# Side-chain swaps in a nanobody against a Streptomyces pyridoxamine 5'-phosphate oxidase

The starting design was a 118-residue nanobody that sat with its three CDR loops against pyridoxamine 5'-phosphate oxidase from Streptomyces regalis, modelled from a sequence that may be one domain of the protein. All structures and binding outcomes here were computed, and none came from an assay.

Target sequence: MVELSRVEALDLLGTVQLGRVAFTDQALPAIRPVNHLVVEGDIIVRTHGGSALLGRALLSEVVAYEADEIDPVTRTGWSVLVTGTATRVADAAELARYQGLLTPWIEAEMGQVVRIRPEIVSGYRLVRKSVSGVPSP

Starting nanobody: QVQLVESGGGLVQPGGSLRLSCVDSRSDPSIYIKNWYRQAPGKERELVAALFQLGTTKYADSVKGRFTISRDNAKNTVYLQMRDLKPEDTAVYYCNLSLFYLDEGGPWGQGTQVTVSS

Computed backbone of the complex, before any changes:
């Protein structure tokens, strides 16, 4: 297992479109799968107007975000964890930009955008050495 | 409308060098992974190099240490510096932009031929 740099971790996070946001909801831990993009180092997530995630973002609260891509056959891949401040994107030009980029997952009820600014970034690459004696094809 | 124009290909002797260029006149360069693929006759198209949004690079094992991907965002240009070229590097090289890794659905250029022979 190899530790990722901040740049590598954020770049890998940007190569996939599905992750998990974790936050406290009514004093209990909550985890929600969401679609994201990484734009200029920030994590961009679409959500709906009544979501608990949006509620955290309106208060500028800290959340955690995780994404990974692990090949179950080779048992190689990566995992990235981000801790950072969530905020709602209110600027009209930024909102339009992000909504255009996330169009394949857009429903009318997902008109809100949350930005997570990575403050703590960690991650690892899972590297598996070949087992001796594997036949060549 | 996105237009990708590759250039820099040609005929070169084994051990030689070439630099490929790809110009994208209209895309937002900060949001895309920049990719070089190649396709040799009778083979499937394969990824050669990727340059991720924040600067991370990835290379095919067959080209590691010999090829370098880079960019000049002010010129909307992506480069592939190829050194120590081998006959097996002979292929049409394609530039591609994608939001996600290995997403081959994005815009493609016309390609530029690289031929490595004595």
């Amino acid at each position: 297992m190899v530790e990722l740099s901040r740049v590598e971790a954020l770049d890998l996070l940007g190569t996939v479109q599905l992750g998990r946001v974790a936050f406290t909801d009514q004093a209990l831990p909550a985890i929600r799968p969401v679609n994201h993009l990484v734009v200029e180092g920030d994590i961009i997530v679409r959500t709906h107007g009544g979501s608990a995630l949006l509620g955290r973002a309106l208060l500028s609260e800290v959340v955690a975000y995780e994404a990974d891509e692990i090949d179950p056959v080779t048992r190689t891949g990566w995992s990235v964890l981000v801790t950072g401040t969530a905020t709602r994107v209110a600027d009209a030009a930024e909102l339009a930009r992000y909504q255009g980029l996330l169009t394949p997952w857009i429903e009318a009820e997902m008109g809100q955008v949350v930005r997570i600014r990575p403050e703590i970034v960690s991650g690892y690459r899972l590297v598996r050495k070949s087992v001796s004696g594997v036949p060549s094809p | 409308q996105v237009q990708l124009v590759e250039s820099g290909g040609g005929l070169v002797q084994p051990g030689g060098s070439l630099r490929l260029s790809c110009v994208d006149s209209r895309s937002d360069p900060s949001i895309y992974i920049k990719n070089w693929y190649r396709q040799a006759p009778g083979k499937e198209r394969e990824l050669v190099a990727a340059l991720f949004q924040l600067g991370t690079t990835k290379y095919a094992d067959s080209v590691k240490g010999r090829f370098t991907i880079s960019r000049d965002n002010a010129k909307n240009t992506v480069y592939l510096q190829m050194r120590d070229l081998k006959p097996e590097d002979t292929a049409v090289y394609y530039c591609n932009l994608s939001l996600f890794y290995l997403d081959e659905g994005g815009p493609w250029g016309q390609g530029t031929q690289v031929t490595v022979s004595s």

Residues are numbered sequentially along each chain, not by an antibody scheme. CDR2 lay along a helix near the target's N-terminus. There the backbone of binder residues Gln53, Leu54, Gly55 and Thr56 hydrogen-bonded to target Asp11, while binder Phe52 rested against Asp11 and Thr15. In CDR3, Phe100 covered the target's Thr15, Val16, Gln17 and Leu37, and Tyr101 paired backbone to backbone with Thr15. CDR1 met another helix, where binder Asp28 formed a salt bridge with target Arg97 and binder Ile31 touched target Leu101.

Each mutant was compared with its parent, the best design up to that point.

## 1. T56Y

T56Y, in CDR2, was predicted to bind far worse. The binder's Thr56 had nestled against target Asp11 and hydrogen-bonded to it through both backbone and side chain. The mutant could not be placed reliably, so its contacts are unknown. Tyrosine also has a hydroxyl, but probably holds it too far out to replace threonine's.

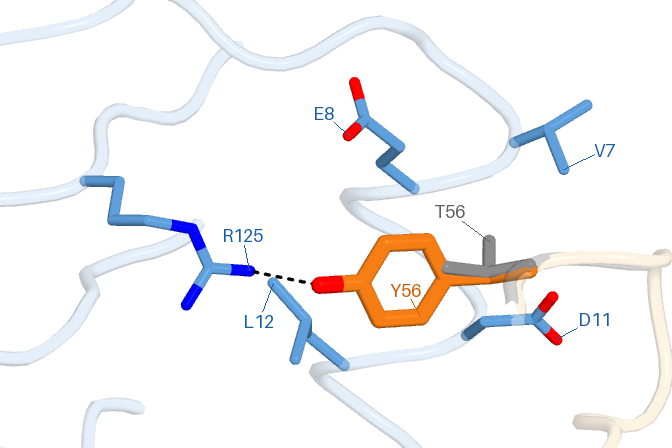
T56Y near target Glu8, Asp11 and Leu12, with the old side chain gray, the new one orange and target residues blue. Dashes in these pictures mark polar contacts in a single prediction; only those that persist from model to model count as bonds in the text.

## 2. F100Y

Predicted binding improved with F100Y in CDR3. The ring still lay across target Thr15, Val16, Gln17 and Leu37, and Tyr100 added a hydrogen bond to the backbone of target His36. The neighbouring binder Leu99 also came into contact with Leu37. The added hydroxyl seems to have found a polar partner at no cost to the ring's packing. This mutant became the parent.

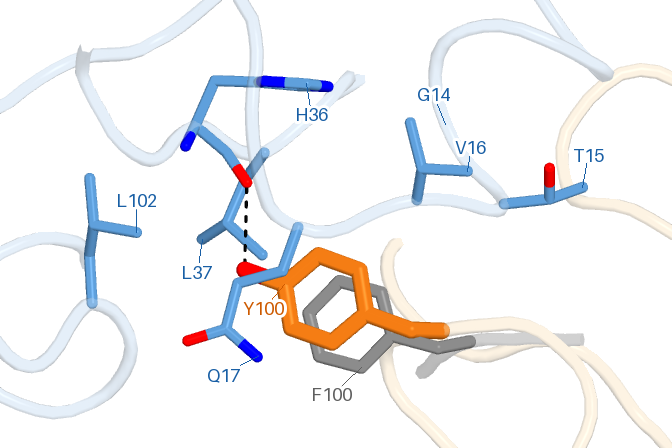
F100Y among target Thr15, Val16, Gln17, His36 and Leu37.

## 3. L54F

L54F, in CDR2, left predicted binding about the same. Like leucine, Phe54 lay against target Leu10 and Asp11 and made the backbone hydrogen bond to Asp11. It also reached target Val38, so there appeared to be room for a phenyl ring, though no clear benefit. The parent kept Leu54.

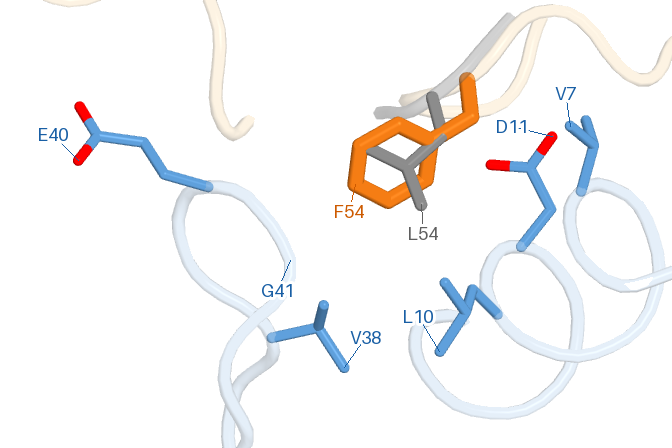
L54F beside target Leu10, Asp11 and Val38.

## 4. Y101E

Swapping Y101E into CDR3 made little difference to predicted binding. Glu101 retained the backbone hydrogen bond and packing with target Thr15, although it brought a negative charge close to target Glu69. A bond between backbones needs no particular side chain, which may explain the tolerance. The swap was not kept.

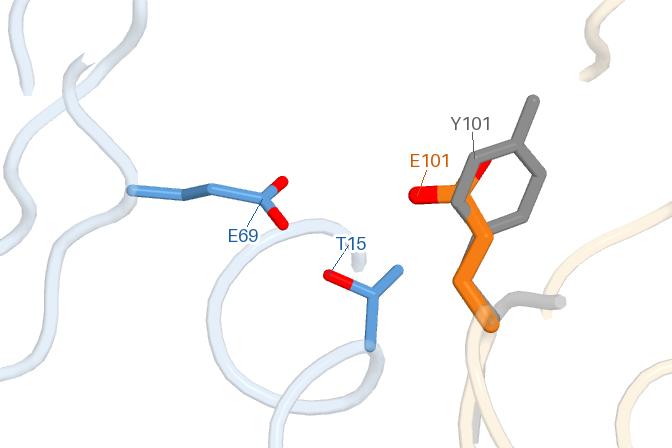
Y101E with target Thr15 and Glu69.

## 5. Y100V

Y100V brought a large predicted loss. Valine touched only target Gln17, giving up Thr15, Val16, Leu37 and the hydrogen bond to His36. Next door, binder Tyr101 lost its backbone bond to Thr15. A new hydrogen bond from binder Ser30 to target Glu40 did not compensate. Valine is hydrophobic, but was probably too short to span this patch, and Tyr100 stayed.

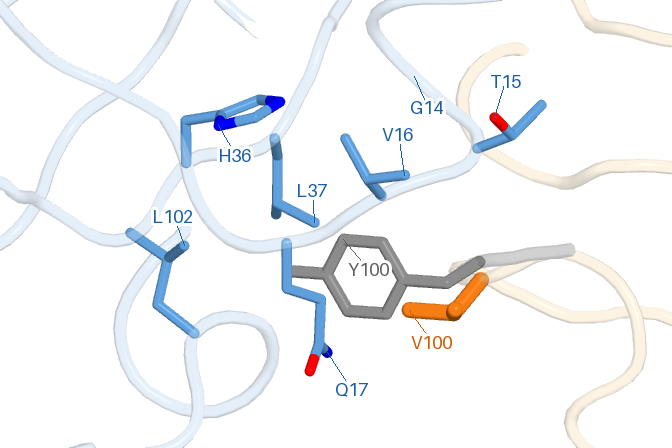
Y100V against target Thr15, Val16, Gln17, His36 and Leu37.

## 6. Y100R

With Y100R, the modelled interface deteriorated. Arginine was long enough to reach target Gln17 and Leu37 and bond to the His36 backbone, and it added a hydrogen bond to target Asn35. However, it no longer covered Thr15 or Val16, and binder Tyr101 again lost its bond to Thr15. Reach and hydrogen bonding apparently replaced only part of what the ring supplied. The parent stood.

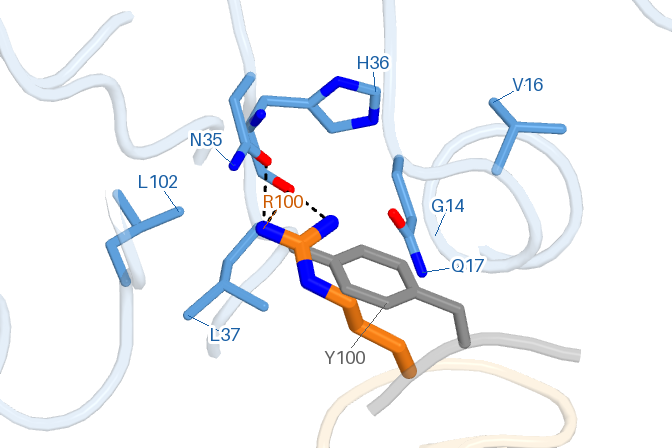
Y100R near target Gln17, Asn35, His36 and Leu37.

## 7. Y100S

Y100S was predicted to diminish binding sharply. Like valine, serine contacted only target Gln17, and the bond from binder Tyr101 to target Thr15 disappeared. Binder Ser30 bonded to target Glu40 and binder Leu99 met target Leu101, without rescuing the mutant. A hydroxyl seemed of little use without a ring to carry it toward His36, and the swap was dropped.

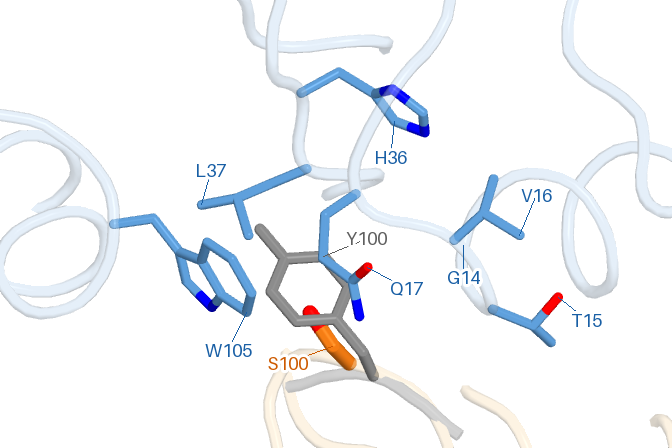
Y100S with target Thr15, Gln17, His36 and Leu37.

## 8. T56K

Predicted binding was greatly reduced by T56K. Lysine might seem a natural partner for the target's acidic Asp11 and Glu8, but the mutant's position on the target was too uncertain to assign contacts. A long, flexible cation was probably a poor substitute for threonine's short-range hydrogen bond to Asp11. Thr56 remained.

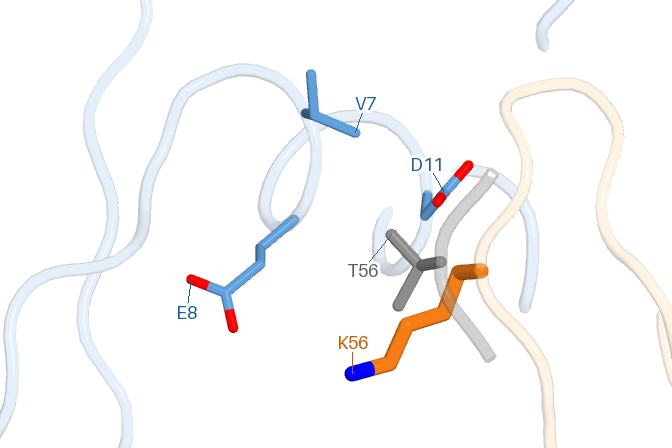
T56K beside target Val7, Glu8 and Asp11.

## 9. Q53R

Q53R, in CDR2, gave a predicted gain. Gln53 had engaged the target only through its backbone bond to Asp11. Arg53 kept that bond and added hydrogen bonds to the backbone of target Gly14 and Val38, while binder Leu54 gained contact with target Val7. Arginine's long side chain ends in several hydrogen-bond donors, which likely let it bridge carbonyls on the helix and the nearby strand. The new parent carried F100Y + Q53R.

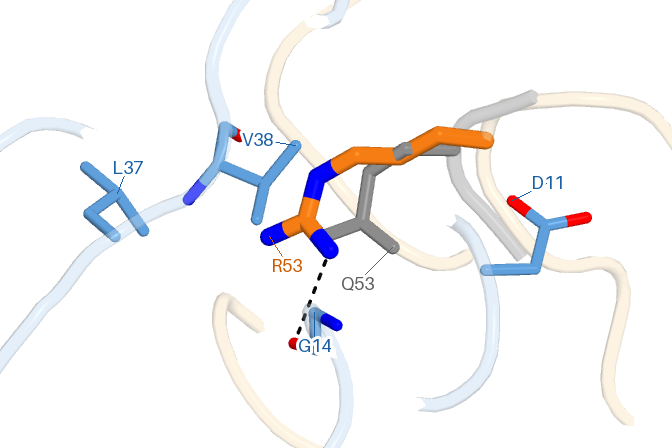
Q53R among target Asp11, Gly14, Leu37 and Val38.

## 10. D28W

The CDR1 mutant D28W was predicted to bind worse. It removed the salt bridge to target Arg97, and the tryptophan found no lasting contact in exchange. The charge pair was probably contributing, so far as a single substitution can show. The parent retained Asp28.

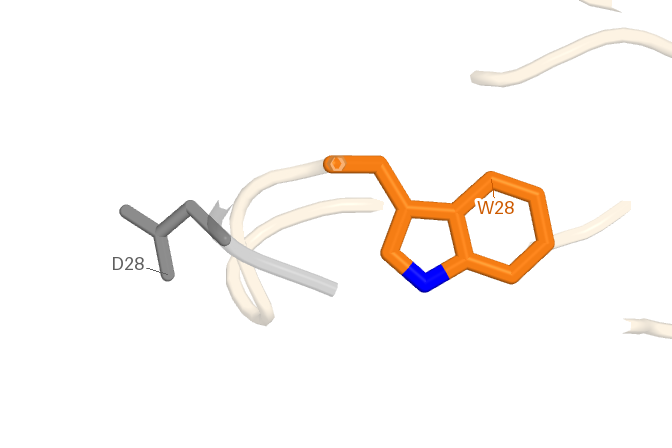
D28W, with the old binder overlaid on the new pose and no target residue near enough to draw.

## 11. L54V

A large predicted loss followed L54V. In this parent, Leu54 lay against target Val7, Leu10 and Asp11, whereas the mutant yielded no trustworthy placement. Valine is shorter and branches next to the backbone, so it may have fallen short of the helix or distorted the turn around Asp11. It was not carried forward.

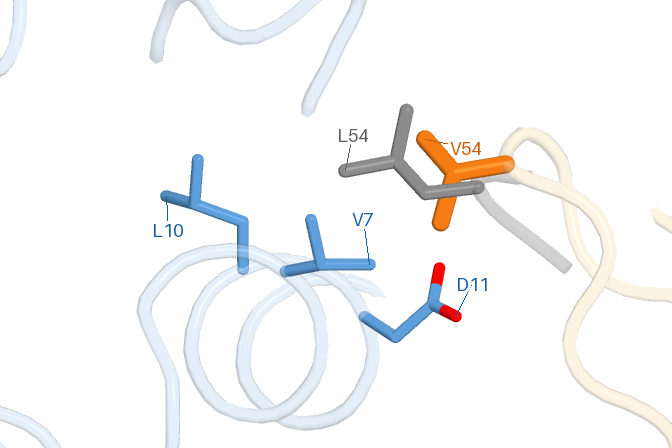
L54V facing target Val7, Leu10 and Asp11.

## 12. Y101L

Predicted binding was essentially unchanged by Y101L. The binder's new leucine kept both the backbone hydrogen bond and the packing with target Thr15. Aromatic, acidic and aliphatic residues had now performed alike here, suggesting that this position worked mainly through its backbone. Tyr101 stayed in the parent.

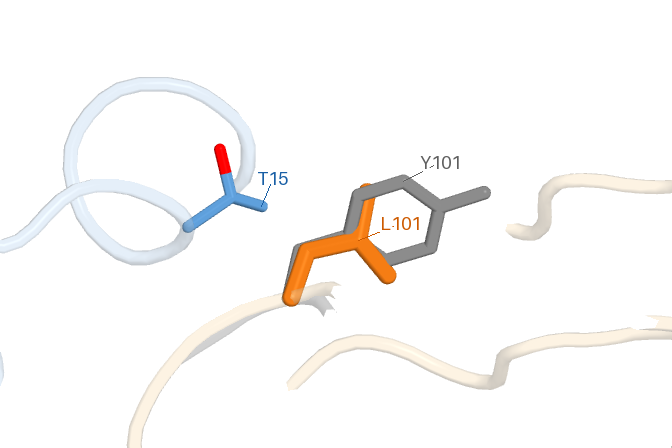
Y101L next to target Thr15.

## 13. T56Y

T56Y, repeated in the parent containing Arg53, was again predicted to bind far worse. This time contacts could be assigned. Tyr56 kept the backbone bond to target Asp11, lay against Glu8, Asp11 and Leu12, and hydrogen-bonded to Glu8 and Arg125. It lacked threonine's side-chain bond to Asp11, which suggests that this bond, or the compact fit that allowed it, mattered more than the wider contact. The swap was discarded.

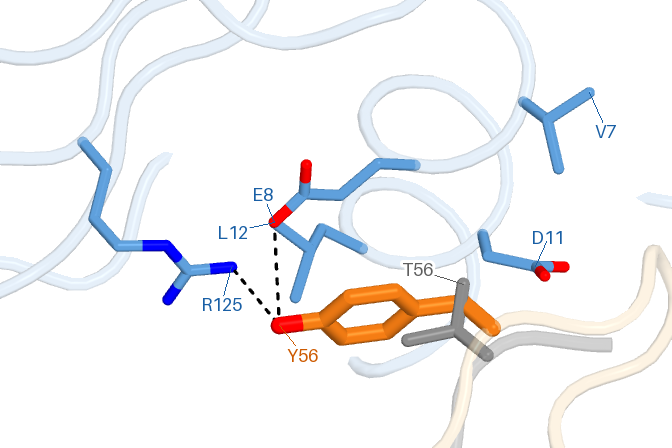
T56Y with target Glu8, Asp11, Leu12 and Arg125.

## 14. Y100V

The modelled interface deteriorated badly when Y100V was also repeated with Arg53 present. Valine again touched only target Gln17, and binder Leu54 lost its contact with target Val7. Binder Tyr101 did not lose its backbone bond this time, which points to the missing ring contacts and His36 bond as the likelier cause in both parents. Tyr100 was retained.

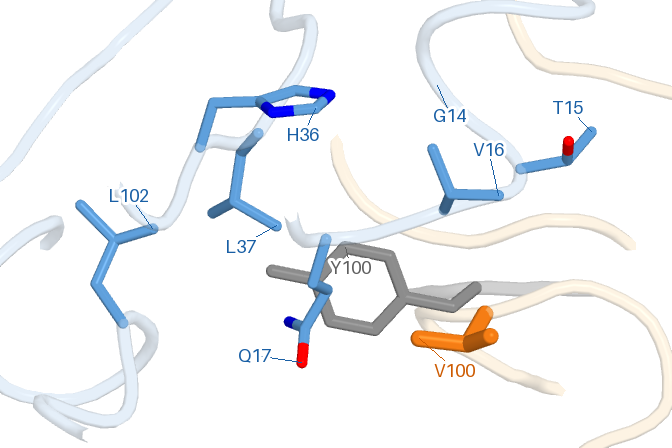
Y100V among target Thr15, Val16, Gln17, His36 and Leu37.

## 15. L54W

L54W was predicted to diminish binding severely. Trp54 kept target Leu10 and the contacts with Asp11, and reached Val38 and Gly41 while losing Val7. These contacts alone do not explain so large a drop, since phenylalanine had been tolerated without Val7 in an earlier parent. The bulkier indole may have strained the fit of CDR2. Leu54 stayed.

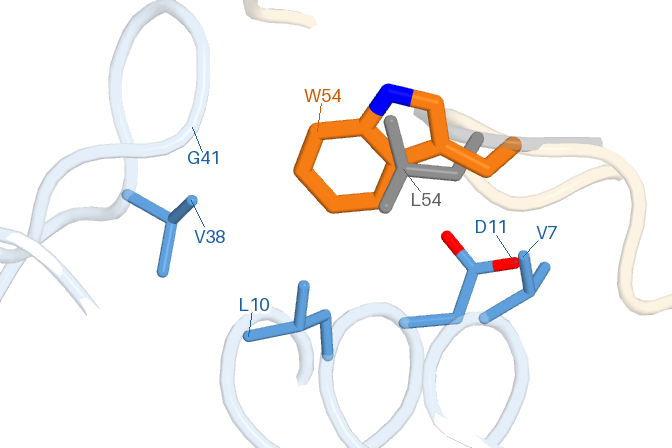
L54W near target Val7, Leu10, Asp11, Val38 and Gly41.

## 16. L99P

L99P, in CDR3, produced a steep predicted loss. Binder Leu99 had rested on target Leu37, whereas proline touched target Leu101 instead. Proline also restricts the backbone and lacks an amide hydrogen, so it may have disturbed the loop just before Tyr100. The lost packing and the backbone effect could not be separated, and the parent was unchanged.

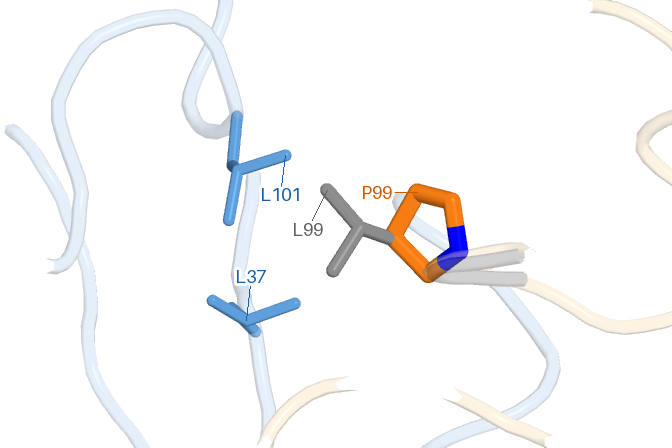
L99P with target Leu37 and Leu101.

## 17. T56P

The T56P mutant was predicted to bind far worse, and its placement was too doubtful to interpret. Proline has neither a hydroxyl nor a backbone amide hydrogen, so it could not have donated threonine's hydrogen bonds to target Asp11. Thr56 was kept.

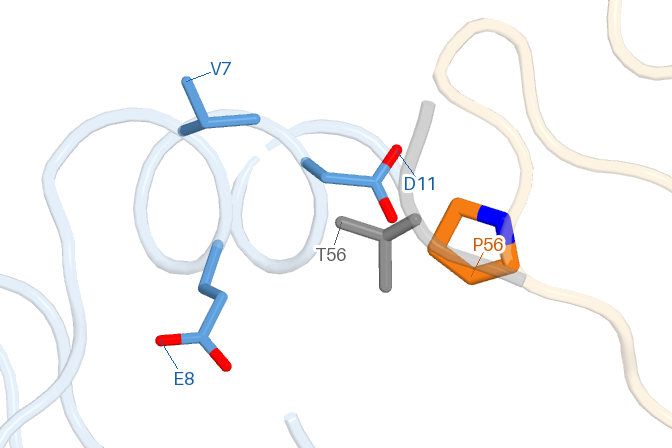
T56P beside target Val7, Glu8 and Asp11.

## The best design and what the target favors

The best design carried F100Y + Q53R and was predicted to bind far better than the start, with moderate confidence in its modelled interface. That interface also included binder Ile31 against target Val39 and binder Ile33 against target Thr15.

Best design: QVQLVESGGGLVQPGGSLRLSCVDSRSDPSIYIKNWYRQAPGKERELVAALFRLGTTKYADSVKGRFTISRDNAKNTVYLQMRDLKPEDTAVYYCNLSLYYLDEGGPWGQGTQVTVSS

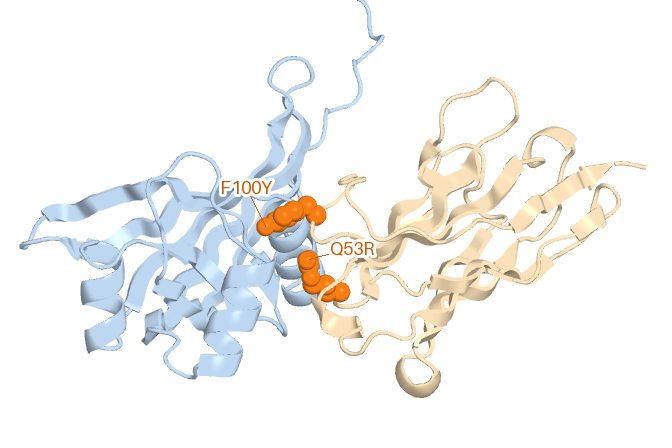
The whole final complex, with the target pale blue, the binder pale orange and the side chains that differ from the start as orange spheres.

The predictions favor a compact CDR2 turn around target Asp11, with binder residues 53 to 56 offering backbone hydrogen bonds and Thr56 adding its hydroxyl. Position 54 suits a medium-sized hydrophobic residue against the helix, either leucine or phenylalanine. At position 53, they favor arginine, which can reach the target backbone at Gly14 and Val38.

In CDR3, they favor tyrosine at position 100, covering target Thr15, Val16, Gln17 and Leu37 and bonding to the His36 backbone. Both improvements added hydrogen bonds to the target's backbone while preserving existing contacts. Leu99 against target Leu37 and Asp28 opposite target Arg97 appear worth keeping, though each was changed only once. Binder position 101 looks the most open to variation, since its backbone bond to Thr15 survived both swaps.

The predictions argue against tyrosine, lysine or proline at 56, valine or tryptophan at 54, proline at 99, tryptophan at 28, and small side chains or arginine at 100. Extra bulk or new contacts did not make up for giving up the close fit at Asp11 or the ring across Thr15 and Val16.